Edits to an antibody against Pcc1

The target is Pcc1, a small archaeal protein annotated as a transcription factor.

Its sequence is: MKSISEEKVSGSAMLRLNFASQRRANAAYHALLAEADFSHRGGSIVKLEGKSVVVEINADDPVSLRASLNSYLRLMHIIKSVDQDIG

The starting antibody Fv is: VH: QVQLQQSGPELVRPGVSVKISCKGSGYTFTNYALHWVKQSHAKSLEWIGVFFPGLDGANYNQKFKGRATMTVDKSSSTAYMELARLTSEDSAIYYCARFGRISGSGNALAYWGQGTSVTVSS VL: DIVLTQSPASLAVSLGQRATISCRASESLENFGVNNLNWFQQKPGQPPKLLISAASNLASGVPARFIGSGSGTDFSLNIHPVEEDDTAMYFCQQFHKLPFTFGGGTKLEIK

Predicted complex (target, then binder):
């Protein structure tokens, strides 16, 4: 019986970051992989999809989900803040 | 294992430029952004900006935009920060720094160079 | 720019006692329930060393006697028990908005 003593809420989120070119998406993909913990063990998965980078977050509880979301959104903000044409 | 090794002290006159280097080792240089921080007194830390080698792009604190220039040499895993038109107010220690991994440091500057002292004297 | 105000500017604490350093932000540092504030320790001649990330997460290799707390605009770093090796400058740093900014620093001495 699990009605009172212990209840776990799992959650997931998906973040997509779009770029003007696949080259820039690929650079961001490697950066997100390198600066973030890439794990299939209930953590996160970073994927390159054409001109987009997709981060799938799976967490065992709402606190962990929000923490992961915040961390990835801040990394993405930094990446977009420096994203410019190589010229 | 991650190391950021900076260039040595600089003594310069007002009005000239200085270019500081930061060599990264123990990680894939192009995959991590490098931040630059100024410390002009024991209590005065200022963020200069960030350069992301893999994106070949920068974001500058507006306070330093137009005077600070951040670049990299990917082949030598070395970042540079050049500061122009120096005054005595630019006398400081300049650091390069890198984020740690999310699982470890939570998007925080966990790795720092040893600092480069710049002294601007007339 | 987000202003971080630290207090006190300096303090002296007896060995084994508690040191409390506060950091107040000019606007909330909270995003998705996470407080985007870091704490650094800096000893003379050394670069800053990360102690605490996201207000309360202890960095690798940092002793558990360093405890970060707070939310929104009000944060504190507690050190208990204080040891001789804790003599240093302490800085808070926000990573909520660019440009990132630092507090003015707090000097801790062991009396």
């Amino acid at each position: 019986m699990k009605s009172i003593s212990e209840e776990k809420v799992s959650g997931s989120a998906m973040l997509r970051l779009n770029f003007a070119s696949q080259r820039r998406a690929n650079a961001a993909y490697h950066a997100l992989l390198a600066e973030a913990d890439f794990s299939h063990r209930g953590g996160s998965i970073v994927k390159l999809e054409g001109k987009s980078v997709v981060v799938e977050i799976n967490a065992d509880d709402p606190v962990s989900l929000r923490a992961s979301l915040n961390s990835y959104l801040r990394l993405m903000h930094i990446i977009k803040s420096v994203d410019q044409d190589i010229g | 294992q991650v190391q950021l090794q900076q260039s040595g002290p600089e003594l310069v006159r007002p009005g000239v430029s200085v270019k500081i280097s930061c060599k990264g080792s123990g990680y894939t240089f192009t995959n991590y952004a490098l931040h630059w921080v100024k410390q002009s007194h024991a209590k005065s830390l200022e963020w200069i900006g960030v350069f992301f080698p893999g994106l070949d792009g920068a974001n500058y604190n507006q306070k330093f935009k137009g005077r600070a220039t951040m670049t990299v040499d990917k082949s030598s895993s070395t970042a540079y920060m050049e500061l122009a038109r120096l005054t005595s107010e630019d006398s400081a220690i300049y650091y390069c720094a890198r984020f740690g991994r999310i699982s470890g440091s939570g998007n925080a500057l966990a790795y720092w160079g040893q600092g480069t002292s710049v002294t601007v004297s007339s | 720019d987000i202003v971080l105000t630290q207090s006190p500017a300096s303090l002296a604490v007896s060995l084994g006692q508690r040191a409390t350093i506060s950091c107040r932000a000019s606007e909330s540092l909270e995003n998705f329930g996470v407080n985007n504030l870091n704490w650094f320790q800096q000893k003379p001649g050394q670069p800053p060393k990360l102690l605490i990330s996201a207000a309360s997460n202890l960095a690798s290799g940092v002793p558990a006697r360093f405890i970060g707390s707070g939310s929104g605009t009000d944060f504190s770093l507690n050190i208990h028990p204080v040891e001789e090796d804790d003599t240093a400058m302490y800085f808070c740093q926000q990573f909520h908005k660019l440009p990132f900014t630092f507090g003015g620093g707090t000097k801790l001495e062991i009396k």

The site is largely helical. At the start, the heavy chain covers the target from A27 to D37 and from S71 to V82, while the light chain lies along R66 to I78. Antibody residues are labelled heavy or light and numbered sequentially along each chain; all other residues are the target's. Structures and changes in binding alike come from a computer model, and nothing is measured. Each candidate is compared with the template, the best design so far.

The first candidate makes heavy G106E, at a CDR-H3 glycine with no stable target contact. It scores level with the template and is not kept. The glutamate finds no partner either. Nearby, heavy N107 gains hydrogen bonds to S71 and R74 while heavy S103 leaves D37, so the loop seems to trade contacts without net benefit.

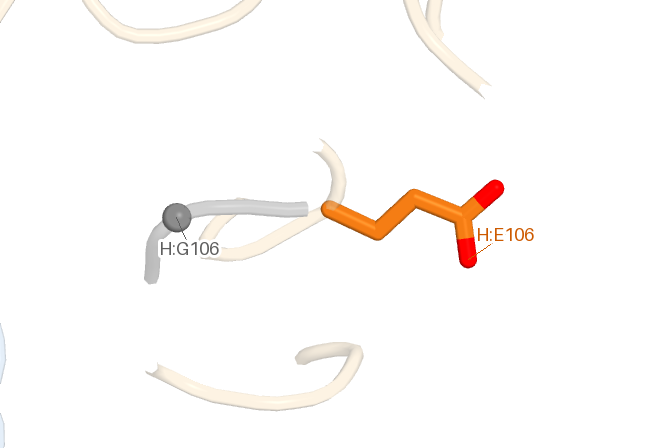
Heavy G106E, with the old binder laid onto the new pose and no target residue near enough to draw; close-ups show old side chains in gray, new ones in orange and target residues in blue. Each close-up shows one of several predicted models, with close polar atoms joined by dashes; the text follows the consensus of the predictions, so the two can differ.

Next, heavy R101I is paired with light F32L. The arginine only grazes A34 and E35, while the phenylalanine lies against R66, L69 and L73 and hydrogen-bonds to R66 through its backbone. Predicted affinity holds steady, and the template stays. The isoleucine reaches F38, but the leucine keeps only L69, so a gain and a loss may cancel.

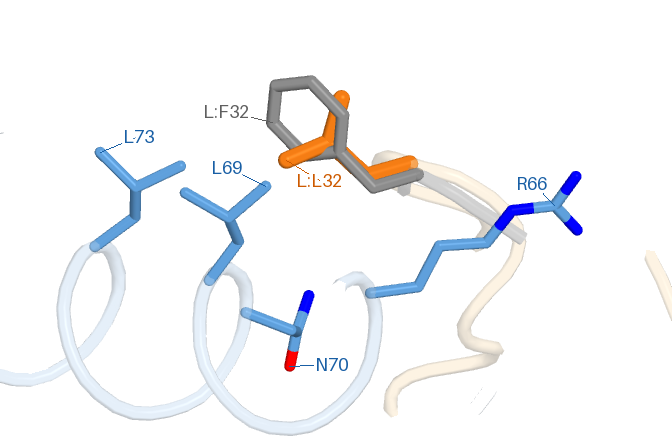
Light F32L with target R66, L69, N70 and L73.

Light N31L replaces a CDR-L1 asparagine that just brushes N70. This candidate scores above the template and takes its place. The leucine rests against L73 and its backbone hydrogen-bonds to N70, though light V34 loses A67. Covering an exposed target leucine with a nonpolar side chain is the likely benefit.

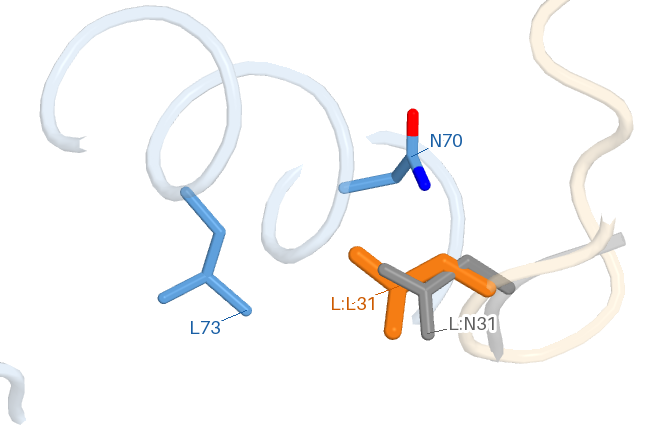
Light N31L with target N70 and L73.

Heavy F52M and light F32D together remove aromatic rings, the first from A31, I79 and V82 and the second from L73. Predicted affinity falls sharply, and both edits are dropped. The methionine holds I79 and V82 and exchanges A31 for I78, while the aspartate merely skims R66 and L69. Losing the broad heavy-chain ring or putting a charge near leucines could each be costly.

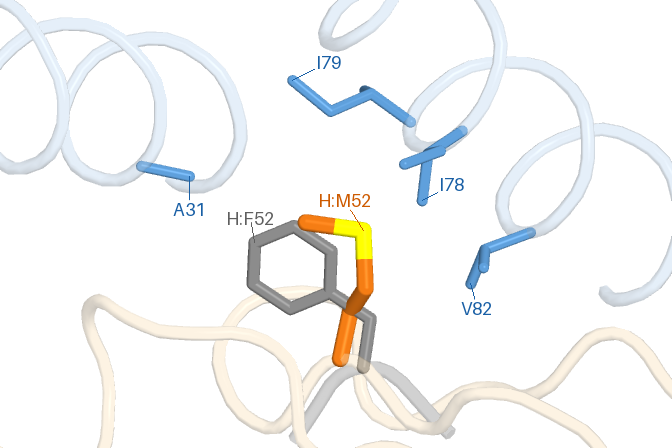
Heavy F52M with target A31, I78, I79 and V82.

Another candidate combines heavy V50G with heavy R101W. In the template, the valine touches I78 and the arginine hydrogen-bonds to the backbone of A34 and A36. The pair scores far below the template and is discarded. The model cannot place this antibody reliably, so new contacts are unknown. Glycine may leave a gap beside I78, or tryptophan may crowd the interface.

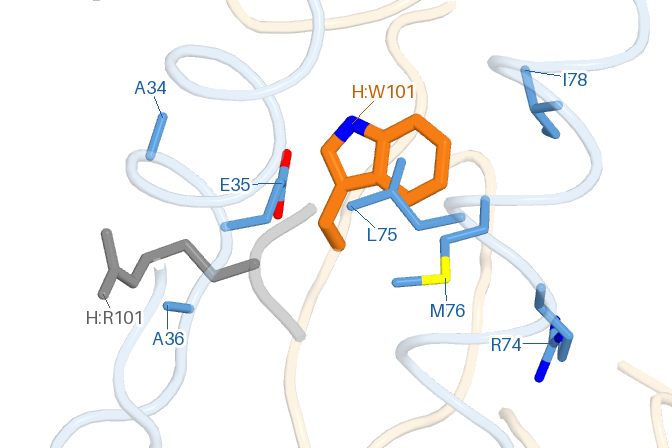
Heavy R101W, laid onto the earlier design's pose, with target A34, E35, A36, R74, L75, M76 and I78.

Heavy L55V shortens a CDR-H2 leucine that spans R24, A27, I79 and V82, and light F32G removes the side chain lying on L73. Predicted affinity falls steeply, so neither carries forward. No dependable binding arrangement emerges. Both edits take away nonpolar surface, a plausible cause, but their shares cannot be separated.

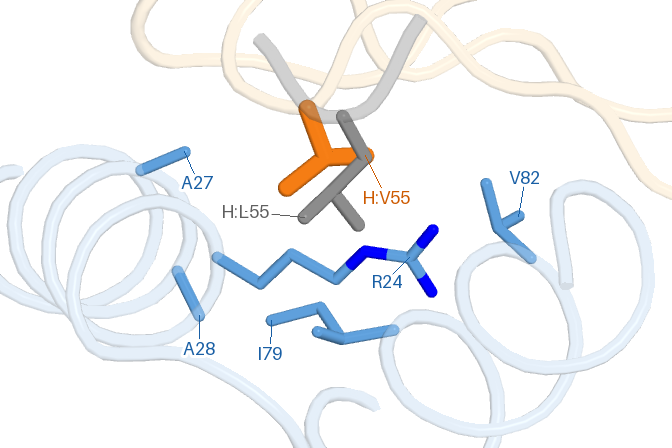
Heavy L55V with target R24, A27, A28, I79 and V82.

Heavy Y32F takes the hydroxyl off a CDR-H1 tyrosine that sits against A34. The score is essentially unchanged, and the tyrosine stays. The phenylalanine touches A34 and E35, and heavy R101 gains a salt bridge with D37. The hydroxyl appears dispensable, and the added ion pair brings no evident reward.

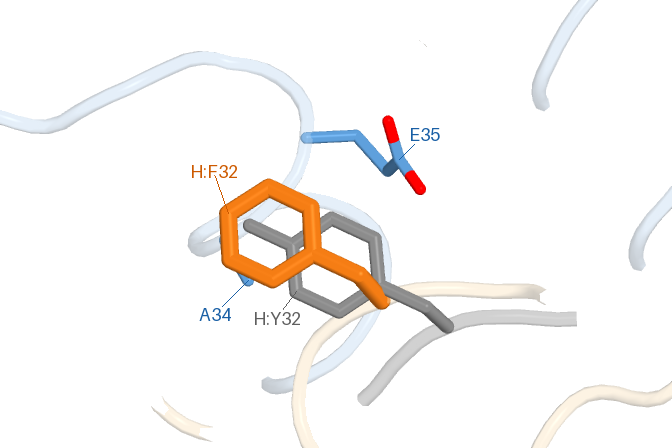
Heavy Y32F with target A34 and E35.

Heavy G57F comes with light L31Q. The glycine lies at the fringe of V82 and I86, and the leucine contacts L73 and, through its backbone, N70. This candidate scores far below the template and is set aside. Its placement is too uncertain for contacts to be read. Glutamine probably suits L73 less well than leucine does, and a large ring may not fit in place of the glycine.

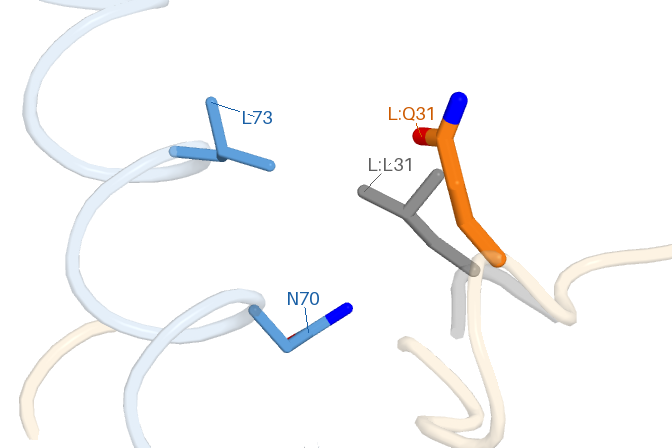
Light L31Q, laid onto the earlier design's pose, with target N70 and L73.

Heavy G57Q changes that same glycine near V82 and I86 on its own. Predicted affinity falls a long way, and the glycine is retained. The glutamine does lie against V82 and I86, so lost contact does not explain the result. CDR-H2 may need the small size or backbone freedom of glycine, which would also fit the phenylalanine candidate.

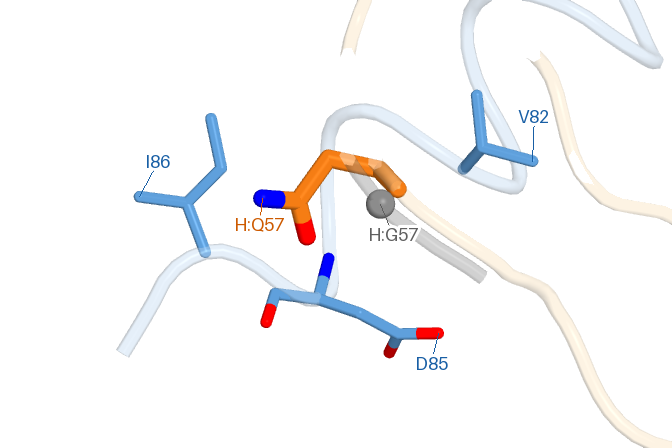
Heavy G57Q with target V82, D85 and I86.

Heavy A33L and heavy G100E enlarge small residues that make only slight contact, with I78 and E35 respectively. Predicted affinity rises sharply, and this candidate becomes the template. The leucine settles against L75 and I78, while the glutamate remains marginal to E35. Heavy F52 adds A27 and A28, heavy L55 trades I79 for D83, and light L31 loses its hydrogen bond to N70. Filling space over a hydrophobic patch is an attractive explanation, but neither edit is tested alone.

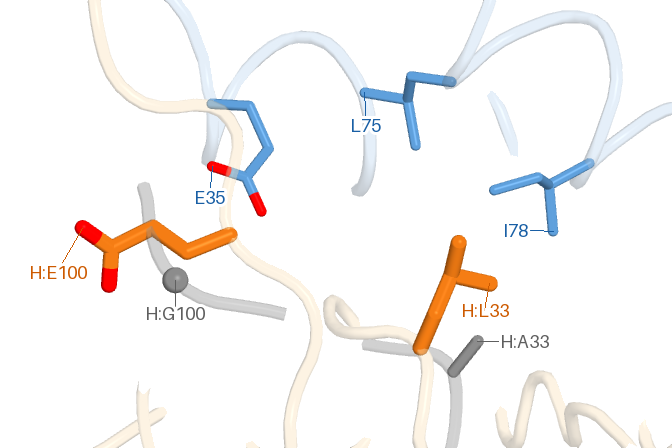
Heavy A33L and heavy G100E with target E35, L75 and I78.

In CDR-H3, heavy S103R replaces a serine hydrogen-bonded to D37, and heavy G104W replaces a glycine that grazes A67. The candidate scores about the same as the template and is not adopted. The arginine hardly reaches D37 despite their opposite charges, while the tryptophan meets S64 and S68. The new surface may only offset the lost hydrogen bond.

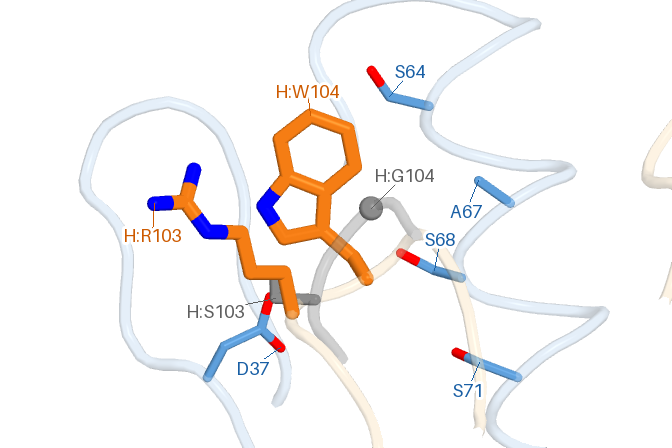
Heavy G104W and heavy S103R with target D37, S64, A67, S68 and S71.

Light F95Y adds a hydroxyl to a CDR-L3 ring in loose contact with R74 and I78. Predicted affinity rises, and the edit joins the template. The tyrosine lies against R74, as heavy N107 now does too. Heavy R101 gains L75 and light L31 recovers its bond to N70, while heavy L33 loses L75, heavy Y32 loses E35, and heavy S103 loses its bond to D37. A more polar ring may suit the arginine better, although no hydrogen bond from the hydroxyl is seen.

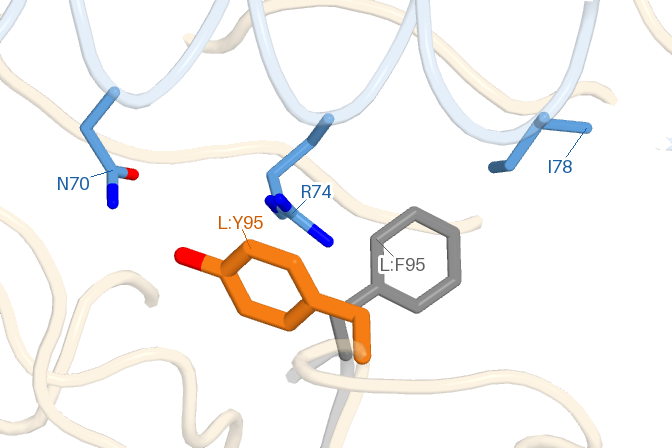
Light F95Y with target N70, R74 and I78.

Light F32T puts a small polar residue in place of the ring on L73. It scores on a par with the template, which is unchanged. The threonine only skims R66, L69, N70 and L73. The ring therefore seems optional here, perhaps because light L31 also covers L73. This hints that the earlier losses with aspartate and glycine arose from those particular residues or from their partner edits.

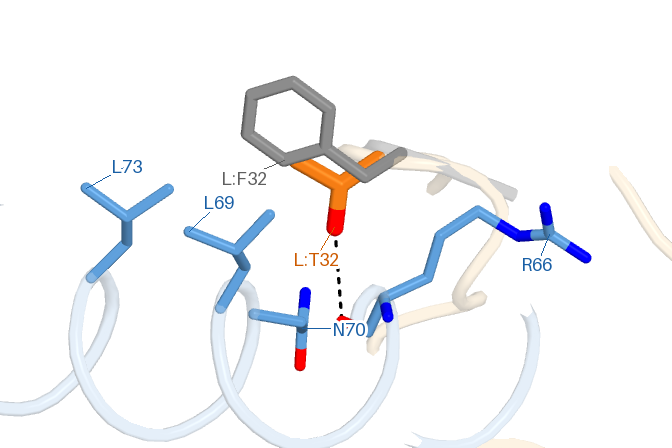
Light F32T with target R66, L69, N70 and L73.

Heavy E100K reverses the charge of a residue at the edge of E35. Predicted affinity hardly moves, and the glutamate stays. The lysine is just as peripheral to E35; elsewhere, hydrogen bonds to D37 and R66 return and one to Y72 goes. Charge seems unimportant here. That points toward heavy A33L in the earlier paired gain, though simply replacing the glycine could also have helped.

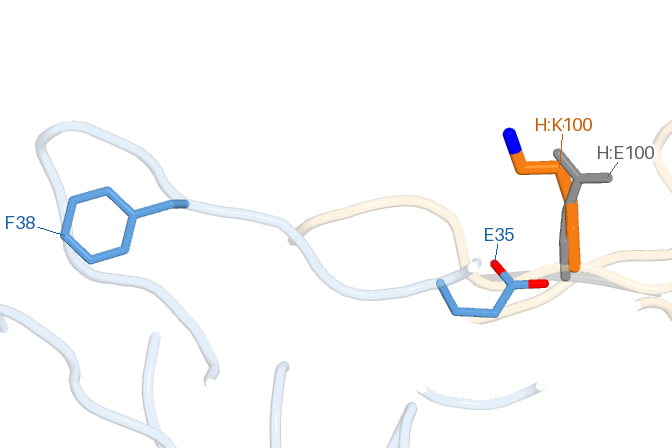
Heavy E100K with target E35 and F38.

Heavy G104D places an acid at the glycine that brushes A67. The candidate scores neither above nor below the template and is not kept. The aspartate touches H40 and hydrogen-bonds to the backbone of R41, and its own backbone bonds to S71. Meanwhile light L31 loses both N70 and L73, which may cancel the benefit.

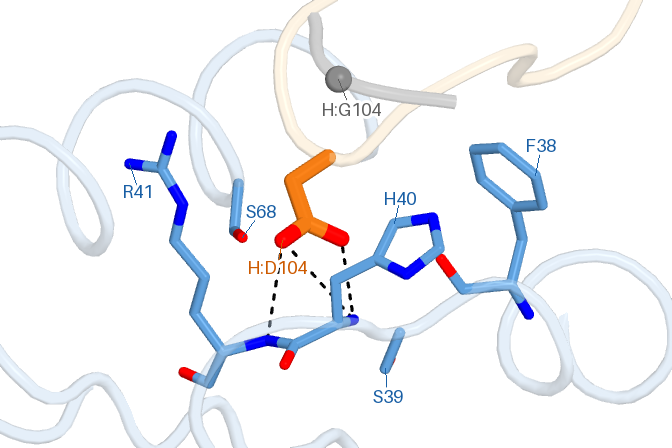
Heavy G104D, with the old binder laid onto the new pose, and target F38, S39, H40, R41 and S68.

The best design carries light N31L, heavy A33L, heavy G100E and light F95Y. It scores far above the starting antibody, and its interface is predicted with confidence.

Its sequence is: VH: QVQLQQSGPELVRPGVSVKISCKGSGYTFTNYLLHWVKQSHAKSLEWIGVFFPGLDGANYNQKFKGRATMTVDKSSSTAYMELARLTSEDSAIYYCARFERISGSGNALAYWGQGTSVTVSS VL: DIVLTQSPASLAVSLGQRATISCRASESLELFGVNNLNWFQQKPGQPPKLLISAASNLASGVPARFIGSGSGTDFSLNIHPVEEDDTAMYFCQQYHKLPFTFGGGTKLEIK

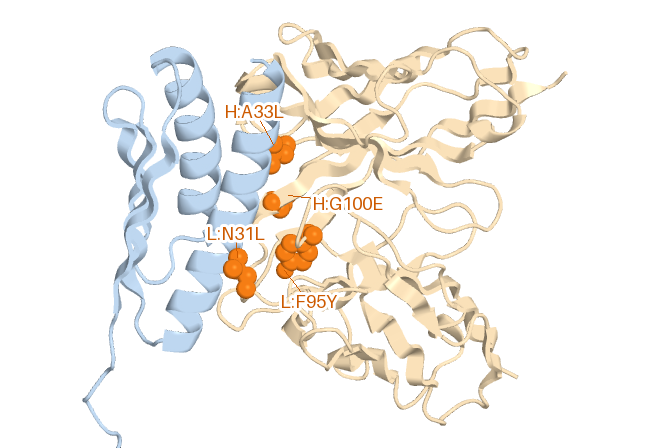
The final complex, with the target in pale blue, the binder in pale orange and side chains that differ from the start as orange spheres.

The predictions favor a binder that covers Pcc1's exposed hydrophobic helix surface with nonpolar side chains. I78 is central, surrounded by heavy L33, heavy V50, heavy F99, light L98 and light F100. Heavy F52 and heavy L55 bridge from A27 to V82, and the model favors leaving both intact, although each was changed only alongside another edit. At L73, it prefers leucine to asparagine at light position 31.

The polar parts of the site take polar partners in the modelled complex. R74 favors tyrosine over phenylalanine at light position 95. Heavy R101 hydrogen-bonds to E35, S71 and Y72, light N36 to N70, and heavy N59 to D85, though none of these is shown to be essential. Heavy positions 32, 100, 103, 104 and 106 and light position 32 tolerate some substitutions without a predicted gain.

The predictions argue against replacing the glycine at heavy position 57 with a larger residue, and against combining edits that strip nonpolar cover from the helices. They also give little reason to add a charge merely because an opposite one lies near the edge of the interface.